# Side-chain changes in a minibinder against a CcdB family protein

The binder covered a surface of a Sphingomonadaceae CcdB family protein formed by two strands, their neighbouring loops and the C-terminal helix. Most contacts came from helices 1 and 2 of the 85-residue design and the loop between them. All structures and changes in binding described here came from computation, and none was measured.

Target sequence: MAQSDVYILMDGGMVVDCQADHFGGIATRLVVPLEPVSQSHRQEPRLNPIFSVNGEDVMLMTQFATAIRAAELRKPIASLDHARLEIISAFDMLLTGV

Starting design: SAGEFAGLRRVLEELWERYKRRLAAGARATEAFLQMLKNLKGSFEEKARSVPRSSPDYAEYRDLADTAERQIREVEEHLAAQAAQ

Predicted complex (target, then binder):
Amino acid sequence: MAQSDVYILMDGGMVVDCQADHFGGIATRLVVPLEPVSQSHRQEPRLNPIFSVNGEDVMLMTQFATAIRAAELRKPIASLDHARLEIISAFDMLLTGV
Amino acid sequence: SAGEFAGLRRVLEELWERYKRRLAAGARATEAFLQMLKNLKGSFEEKARSVPRSSPDYAEYRDLADTAERQIREVEEHLAAQAAQ
């Protein structure tokens, strides 16, 4: 389900795309912010897992998931495909704490 | 247009249905999920304000915000019921 590509937005924010999408055109996608660990308040390790993206430790801010237009997602800078299960687990933790 | 929002609606509906199935299986609602729904509602409301009311996008953002509001109320009810146990 999750697409897992990582992008830098025009404002400098980093996001991971959590939406599978095999249809072209303009789409609005669900993304989750990735914040530098030094700038983040971790609420729960499973809810807010930490990943390394191009040598930087970043935290998945699952509860701040938001929608953006696909046109704002230019070229991915990395992939978190190797962490798909951890991202899915974060959403499970978000939904019901298990 | 509706096509531009179909993927997002599908993902949000899947998350909601998963939440409902897990509650039916005995799981508990969380404050974090309520927080995400409130953030989404606010984002959709802001986006609706950024387009003309005559725009098809306005109607889409309003519908998404209204849906999030209904979901927020339902999650708040579950959290209140859990606290009373």

Each variant was built on the current lead, initially the starting design, and compared with it. Residues belong to the binder unless marked as the target's.

## The strand-facing surface and the connecting loop

E4K and L8S were introduced together. E4 had formed a salt bridge with target R69 and contacted target I26 and T28, while L8 had packed against target T28, L30 and A67. The variant was a poorer predicted binder. K4 lay against target A27, and S8 hydrogen-bonded to target T28. Either the lost charge pairing or the lost nonpolar packing could have been responsible.

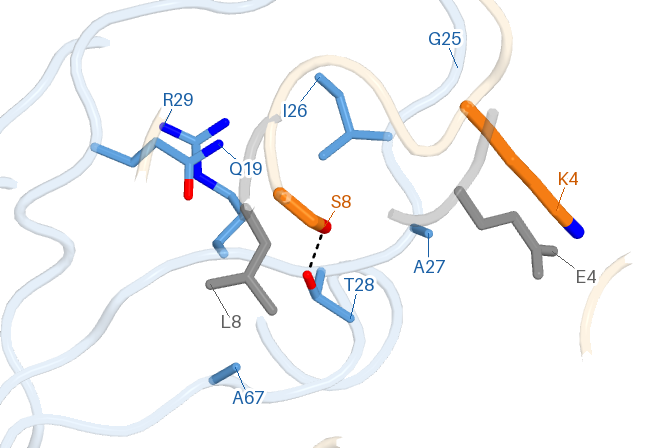
E4K and L8S near target A27, T28 and A67, with old side chains in gray, new ones in orange and target residues in blue. Only one of the repeated predictions is pictured each time, with dashes for its possible hydrogen bonds; the text counts only contacts that most of the models share.

T30V altered a loop threonine that hydrogen-bonded to the backbone of target L94 and rested on target T96. Predicted binding was much weaker, and the model could not place the binder reliably. Valine has nearly the same shape but no hydroxyl, which suggested that the hydrogen bond anchored the loop.

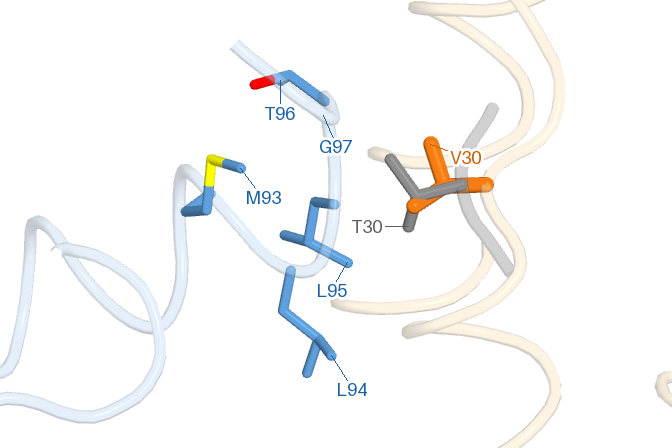
T30V beside target L94, L95 and T96.

G7N, at a residue grazing target Q19, was paired with L8F, at the leucine on target T28, L30 and A67. This variant greatly underperformed in silico. Both new residues kept the same partners, but E4 lost its backbone-to-backbone bond to target T28 and L15 left target F91. The ring may have wedged the helix outward, or asparagine may have suited it poorly.

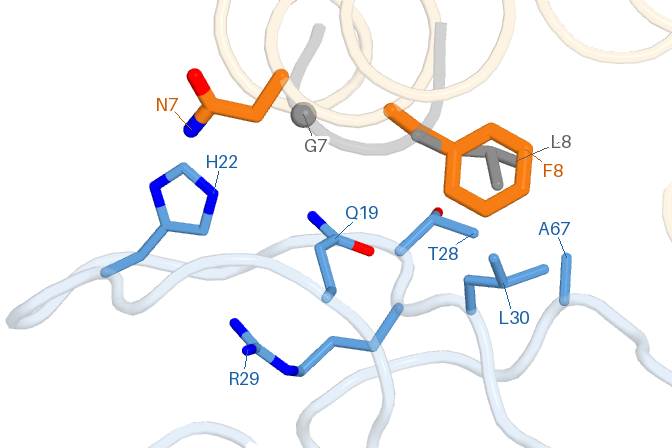
G7N and L8F near target Q19, T28, L30 and A67.

L40I changed a helix 2 residue packed on target T66, and the accompanying D57Y changed a helix 3 residue that only brushed target R69. The pair was predicted to be strongly deleterious. No dependable complex emerged, so the cost could not be traced to either mutation.

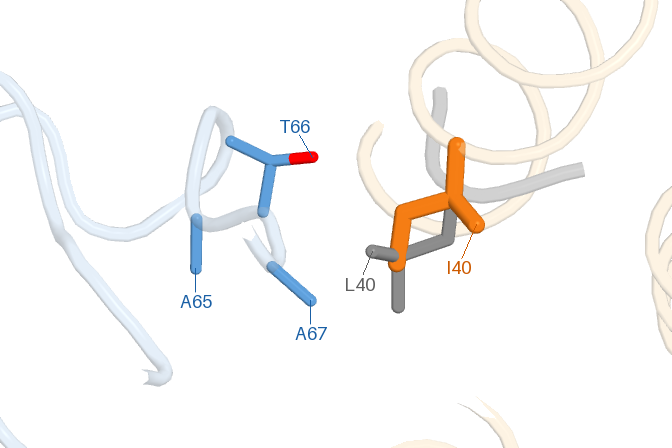
L40I beside target A65, T66 and A67.

L8M again replaced the leucine on target T28, L30 and A67, this time with K47E, at a lysine in marginal contact with target A67. The variant was predicted to bind more weakly. E47 gained a salt bridge with target R69, but M8 retained only target T28. The new charge pair apparently did not offset the packing lost here and along helix 2.

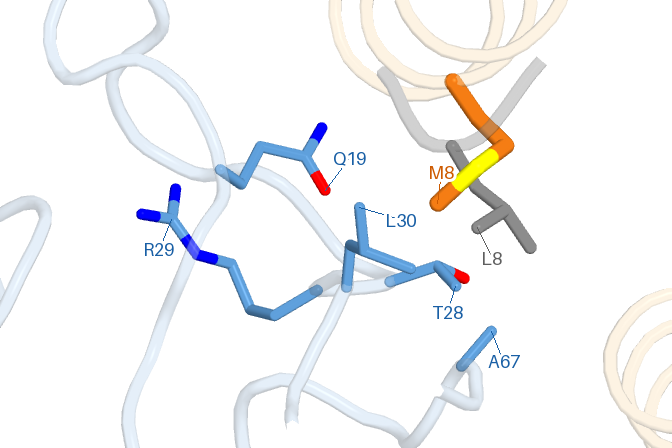
L8M near target T28, L30 and A67.

L8I was tested alone at the same site, facing target T28, L30 and A67. It outperformed the starting design in silico and became the current lead. I8 packed on target T28, R29 and L30, and F5 settled onto target A27 and T28. The E4 backbone bond moved to target A27, while its salt bridge and the F33 backbone bond to target L94 disappeared. Isoleucine branches close to the backbone, and that compact shape probably seated the helix better along the strand.

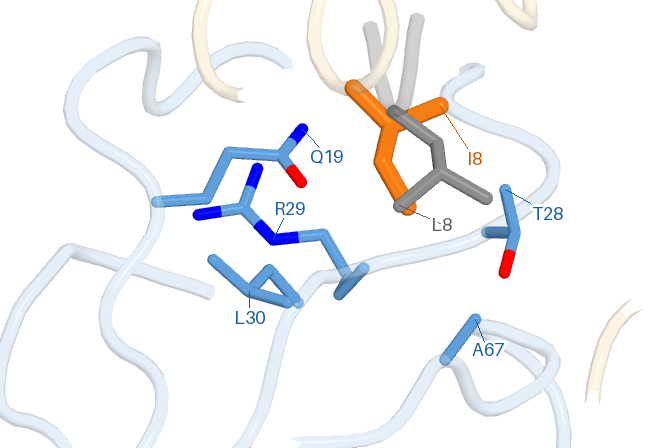
L8I near target T28, R29 and L30.

## The contact faces of helices 1 and 2

L15M and L40Q replaced leucines that packed on target F91 and T66, respectively. Together they were expected to hurt binding considerably. M15 still met target F91 and Q40 hydrogen-bonded to the backbone of target A65, but the binder shifted, taking E4 and F5 off target A27. Either longer side chain might have disturbed the fit.

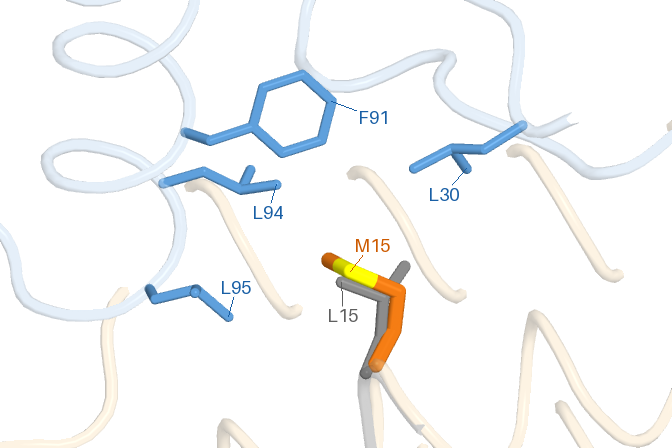
L15M near target F91, L94 and L95, with the old binder superposed on the new pose.

E4A shortened a residue that now packed on target A27 and bonded to it backbone to backbone. The mutation was predicted to be neutral and was not retained. A4 lay against target I26 instead. With its salt bridge already gone, the glutamate seemed to contribute little.

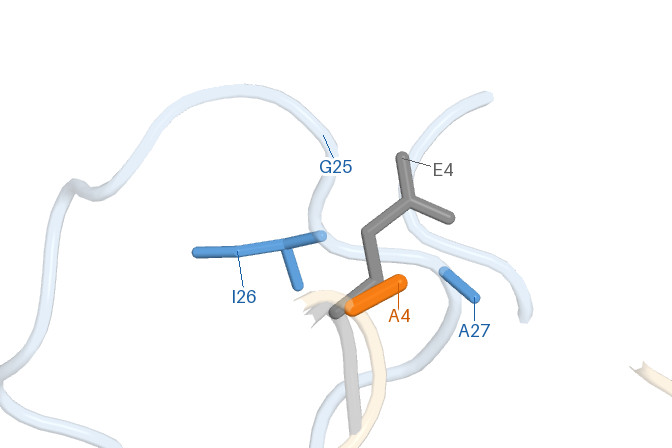
E4A beside target G25, I26 and A27.

F5L removed the aromatic ring lying on target A27 and T28. The result was a far poorer predicted binder. L5 made no consistent target contact, L12 left target L30, and S50 lost a hydrogen bond to target R69. Leucine was probably too short to bridge the gap that the ring had spanned.

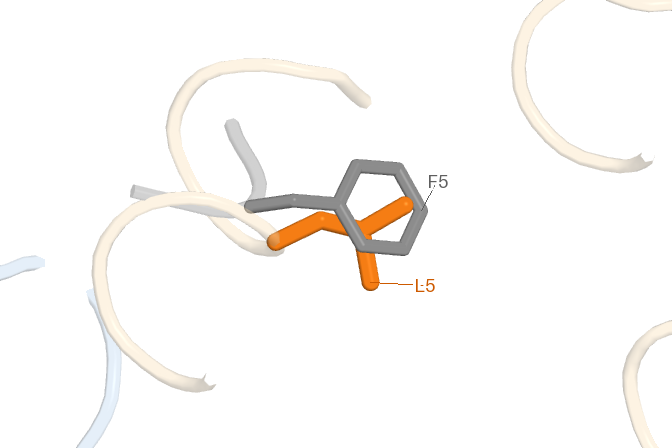
F5L, with the old binder superposed on the new pose and no target residue near enough to draw.

L12F enlarged a side chain that packed on target L30. It underperformed the current lead in silico. F12 had no persistent contact with the target, suggesting that the rigid ring could not occupy the space that suited leucine.

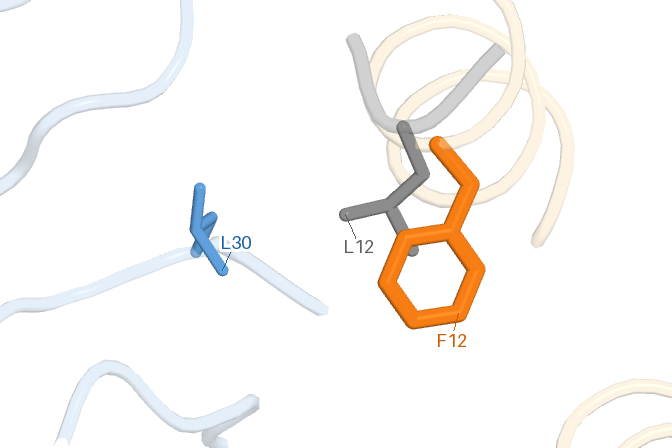
L12F near target L30.

S43Q lengthened a helix 2 serine that hydrogen-bonded to target T66 and the backbone of target A67. The model predicted much weaker binding. Q43 made neither bond and only skimmed target T66, and F5 came away from target A27 and T28. Glutamine's polar group probably extended too far for partners so close to the helix.

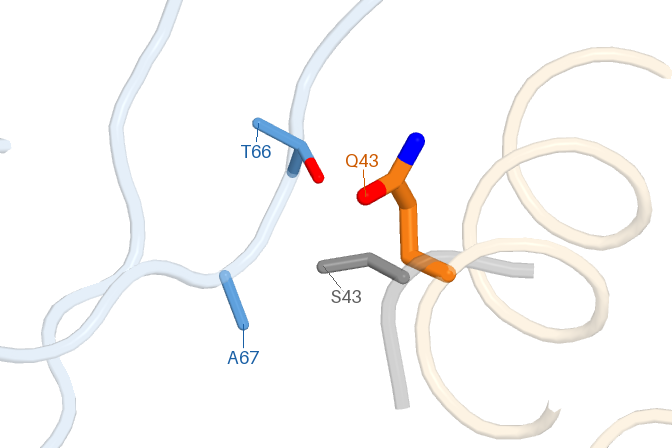
S43Q beside target T66 and A67.

I8R put a charge in place of the isoleucine packed on target T28, R29 and L30. This was predicted to be highly deleterious, and no reliable binding mode was found. A long, charged side chain was likely hard to bury at a site that favored compact nonpolar packing.

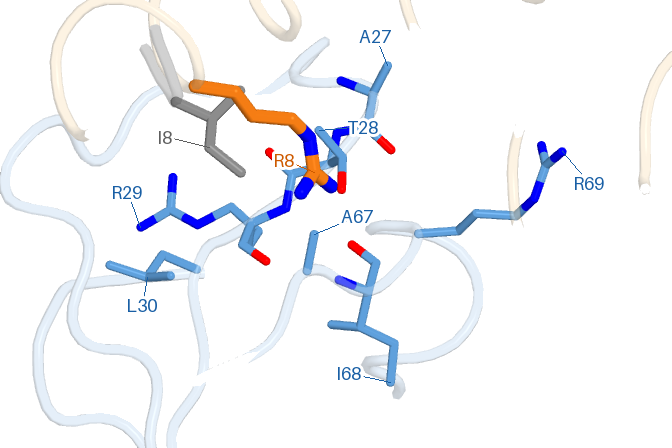
I8R near target T28, R29 and L30, with the variant superposed on the earlier pose.

## The rim of the interface

R28H changed a loop arginine that had only slight contact with target L95 and T96. Predicted binding was essentially unchanged, and the current lead was kept. H28 was just as peripheral, while L15 gained target L95 and L12 lost target L30. Arginine itself therefore appeared unnecessary here.

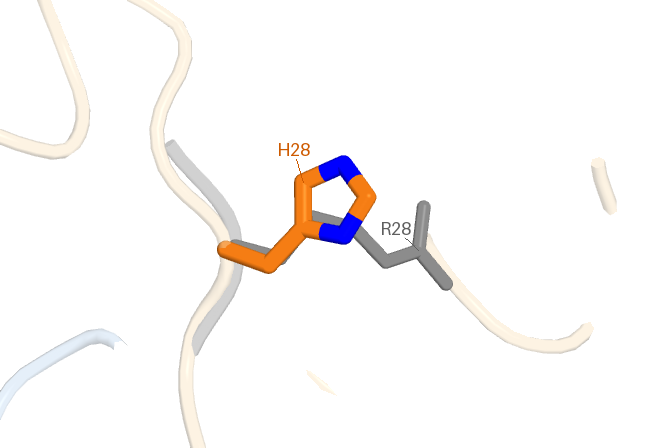
R28H, with no target residue near enough to draw.

K47R replaced a lysine that, in the current lead, hydrogen-bonded to the backbone of target A67 and packed on target I68 and R69. The variant was a poorer predicted binder. R47 kept the hydrogen bond and added a salt bridge with target E72, but no longer packed on target R69. S50, F5 and L12 also lost contacts, so the bulkier head group may have loosened the surrounding fit.

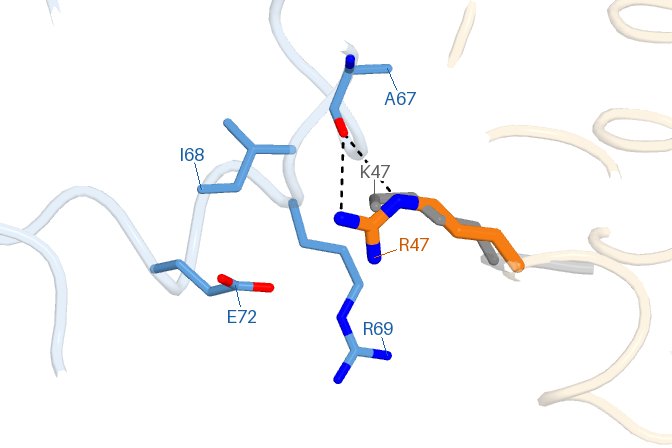
K47R near target A67, I68, R69 and E72.

R28M returned to the loop arginine at the edge of target L95 and T96. It underperformed severely in silico and yielded no trustworthy complex. The sparse contacts did not explain this, particularly as histidine had been tolerated. The loop may need a polar residue here to hold its shape.

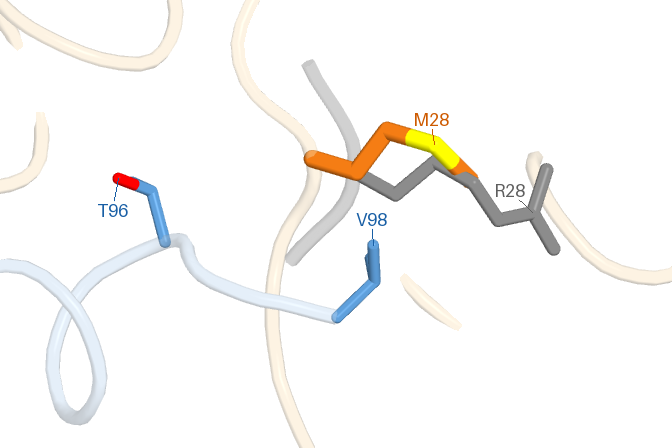
R28M near target T96 and V98.

## The patch around the target's C-terminal helix

M36E altered a methionine that packed on target Q63, A65 and L94 and shared a backbone hydrogen bond with target Q63. The mutation was expected to hurt greatly, and the binder's placement became uncertain. Glutamate would have brought a charge into a largely nonpolar site, probably without a partner to compensate for shedding water.

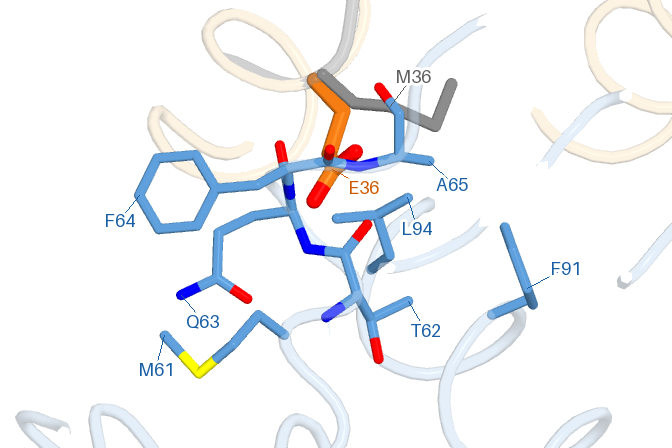
M36E near target Q63, A65 and L94, with the variant superposed on the earlier pose.

F33A and M36L together changed the ring on target L94 and L95 and the methionine on target Q63, A65 and L94. This variant was predicted to bind far more weakly. A33 gained a backbone bond to target L94 but packed only on target L95, and L36 lost target Q63. The shorter side chains may have left the patch underfilled, although their effects were not separated.

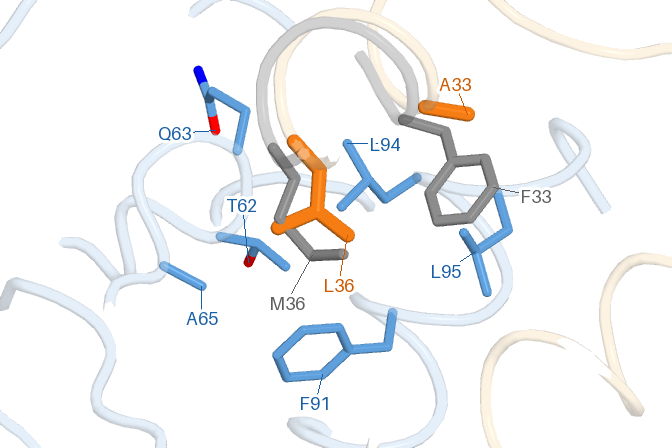
F33A and M36L near target Q63, A65, L94 and L95.

R18Q was combined with F33N. R18 had formed a salt bridge with target D92 and packed on target L95, while F33 had covered target L94 and L95. The combination was predicted to be strongly deleterious, with no credible docked structure. Removing the charge, the ring or both could have undermined the hold on this helix.

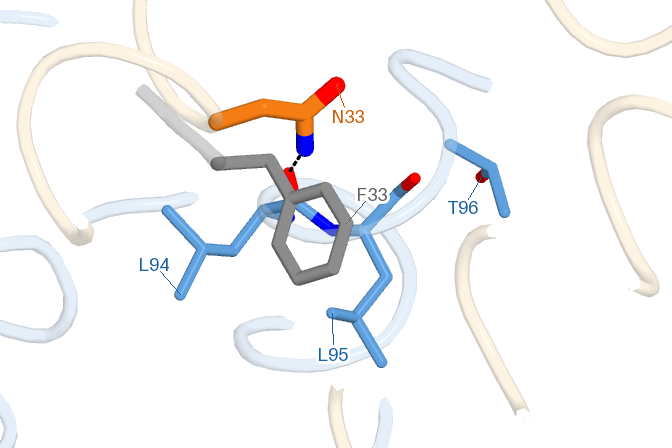
F33N beside target L94, L95 and T96.

R22K was combined with F33H. R22 had packed on and hydrogen-bonded to target D92 and T96, with a salt bridge to the former, and F33 had lain on target L94 and L95. The variant was predicted to bind more tightly and became the current lead. K22 kept the salt bridge and packing, trading the earlier hydrogen bonds for one to the backbone of target V98. H33 still covered both leucines, while V11 gained target L30 and A32 gained target L94. Keeping a positive charge and a flat ring probably preserved the patch while allowing a closer fit, but neither mutation could be credited alone.

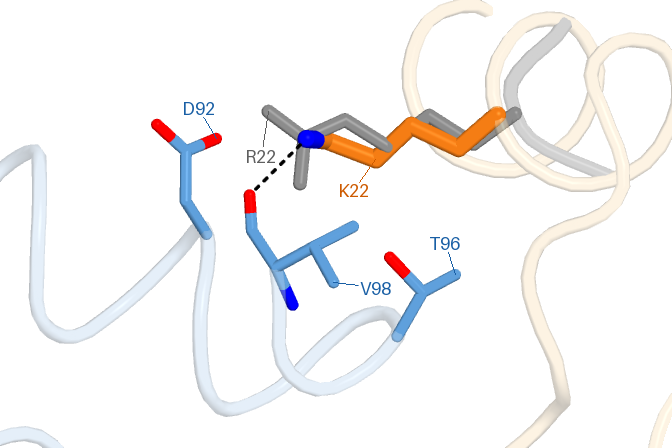
R22K near target D92, T96 and V98.

## What the target wants from a binder

The best design carried L8I, R22K and F33H and was a far better predicted binder than the starting design, with a confidently modelled interface.

Final design: SAGEFAGIRRVLEELWERYKRKLAAGARATEAHLQMLKNLKGSFEEKARSVPRSSPDYAEYRDLADTAERQIREVEEHLAAQAAQ

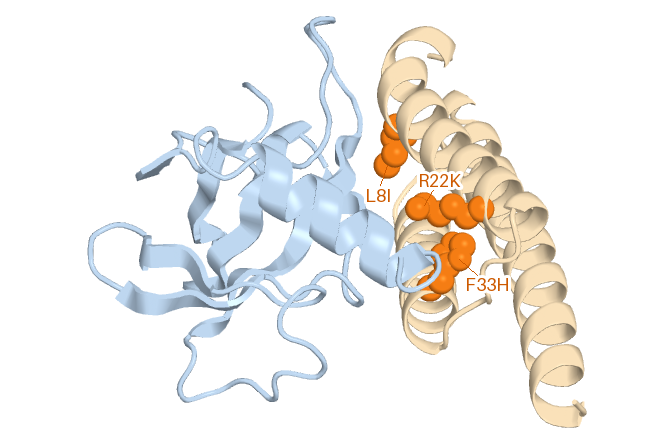
The final complex, with the target in pale blue, the binder in pale orange and side chains that differ from the start as orange spheres.

Along target A27 to L30, the predictions favored closely fitted nonpolar side chains: phenylalanine at binder position 5, isoleucine at 8 and leucine at 12. Around target F91, L94 and L95, they favored methionine at 36 and, on evidence from paired mutations, leucine at 15 and a ring at 33. The favored designs also held positive residues at 18 and 22, opposite target D92.

Short polar side chains suited the sites close to the target backbone, with T30 bonding to target L94 and S43 to target T66 and A67. Lysine was preferred to arginine at 47, with leucine retained at 40. Position 4 tolerated alanine, and position 28 tolerated histidine but not methionine.

The predictions argued against placing a charge at 8 or 36, removing the hydroxyl at 30, shrinking 5, or enlarging 12 or 43. New salt bridges at the rim did not improve predicted binding when packing was lost elsewhere.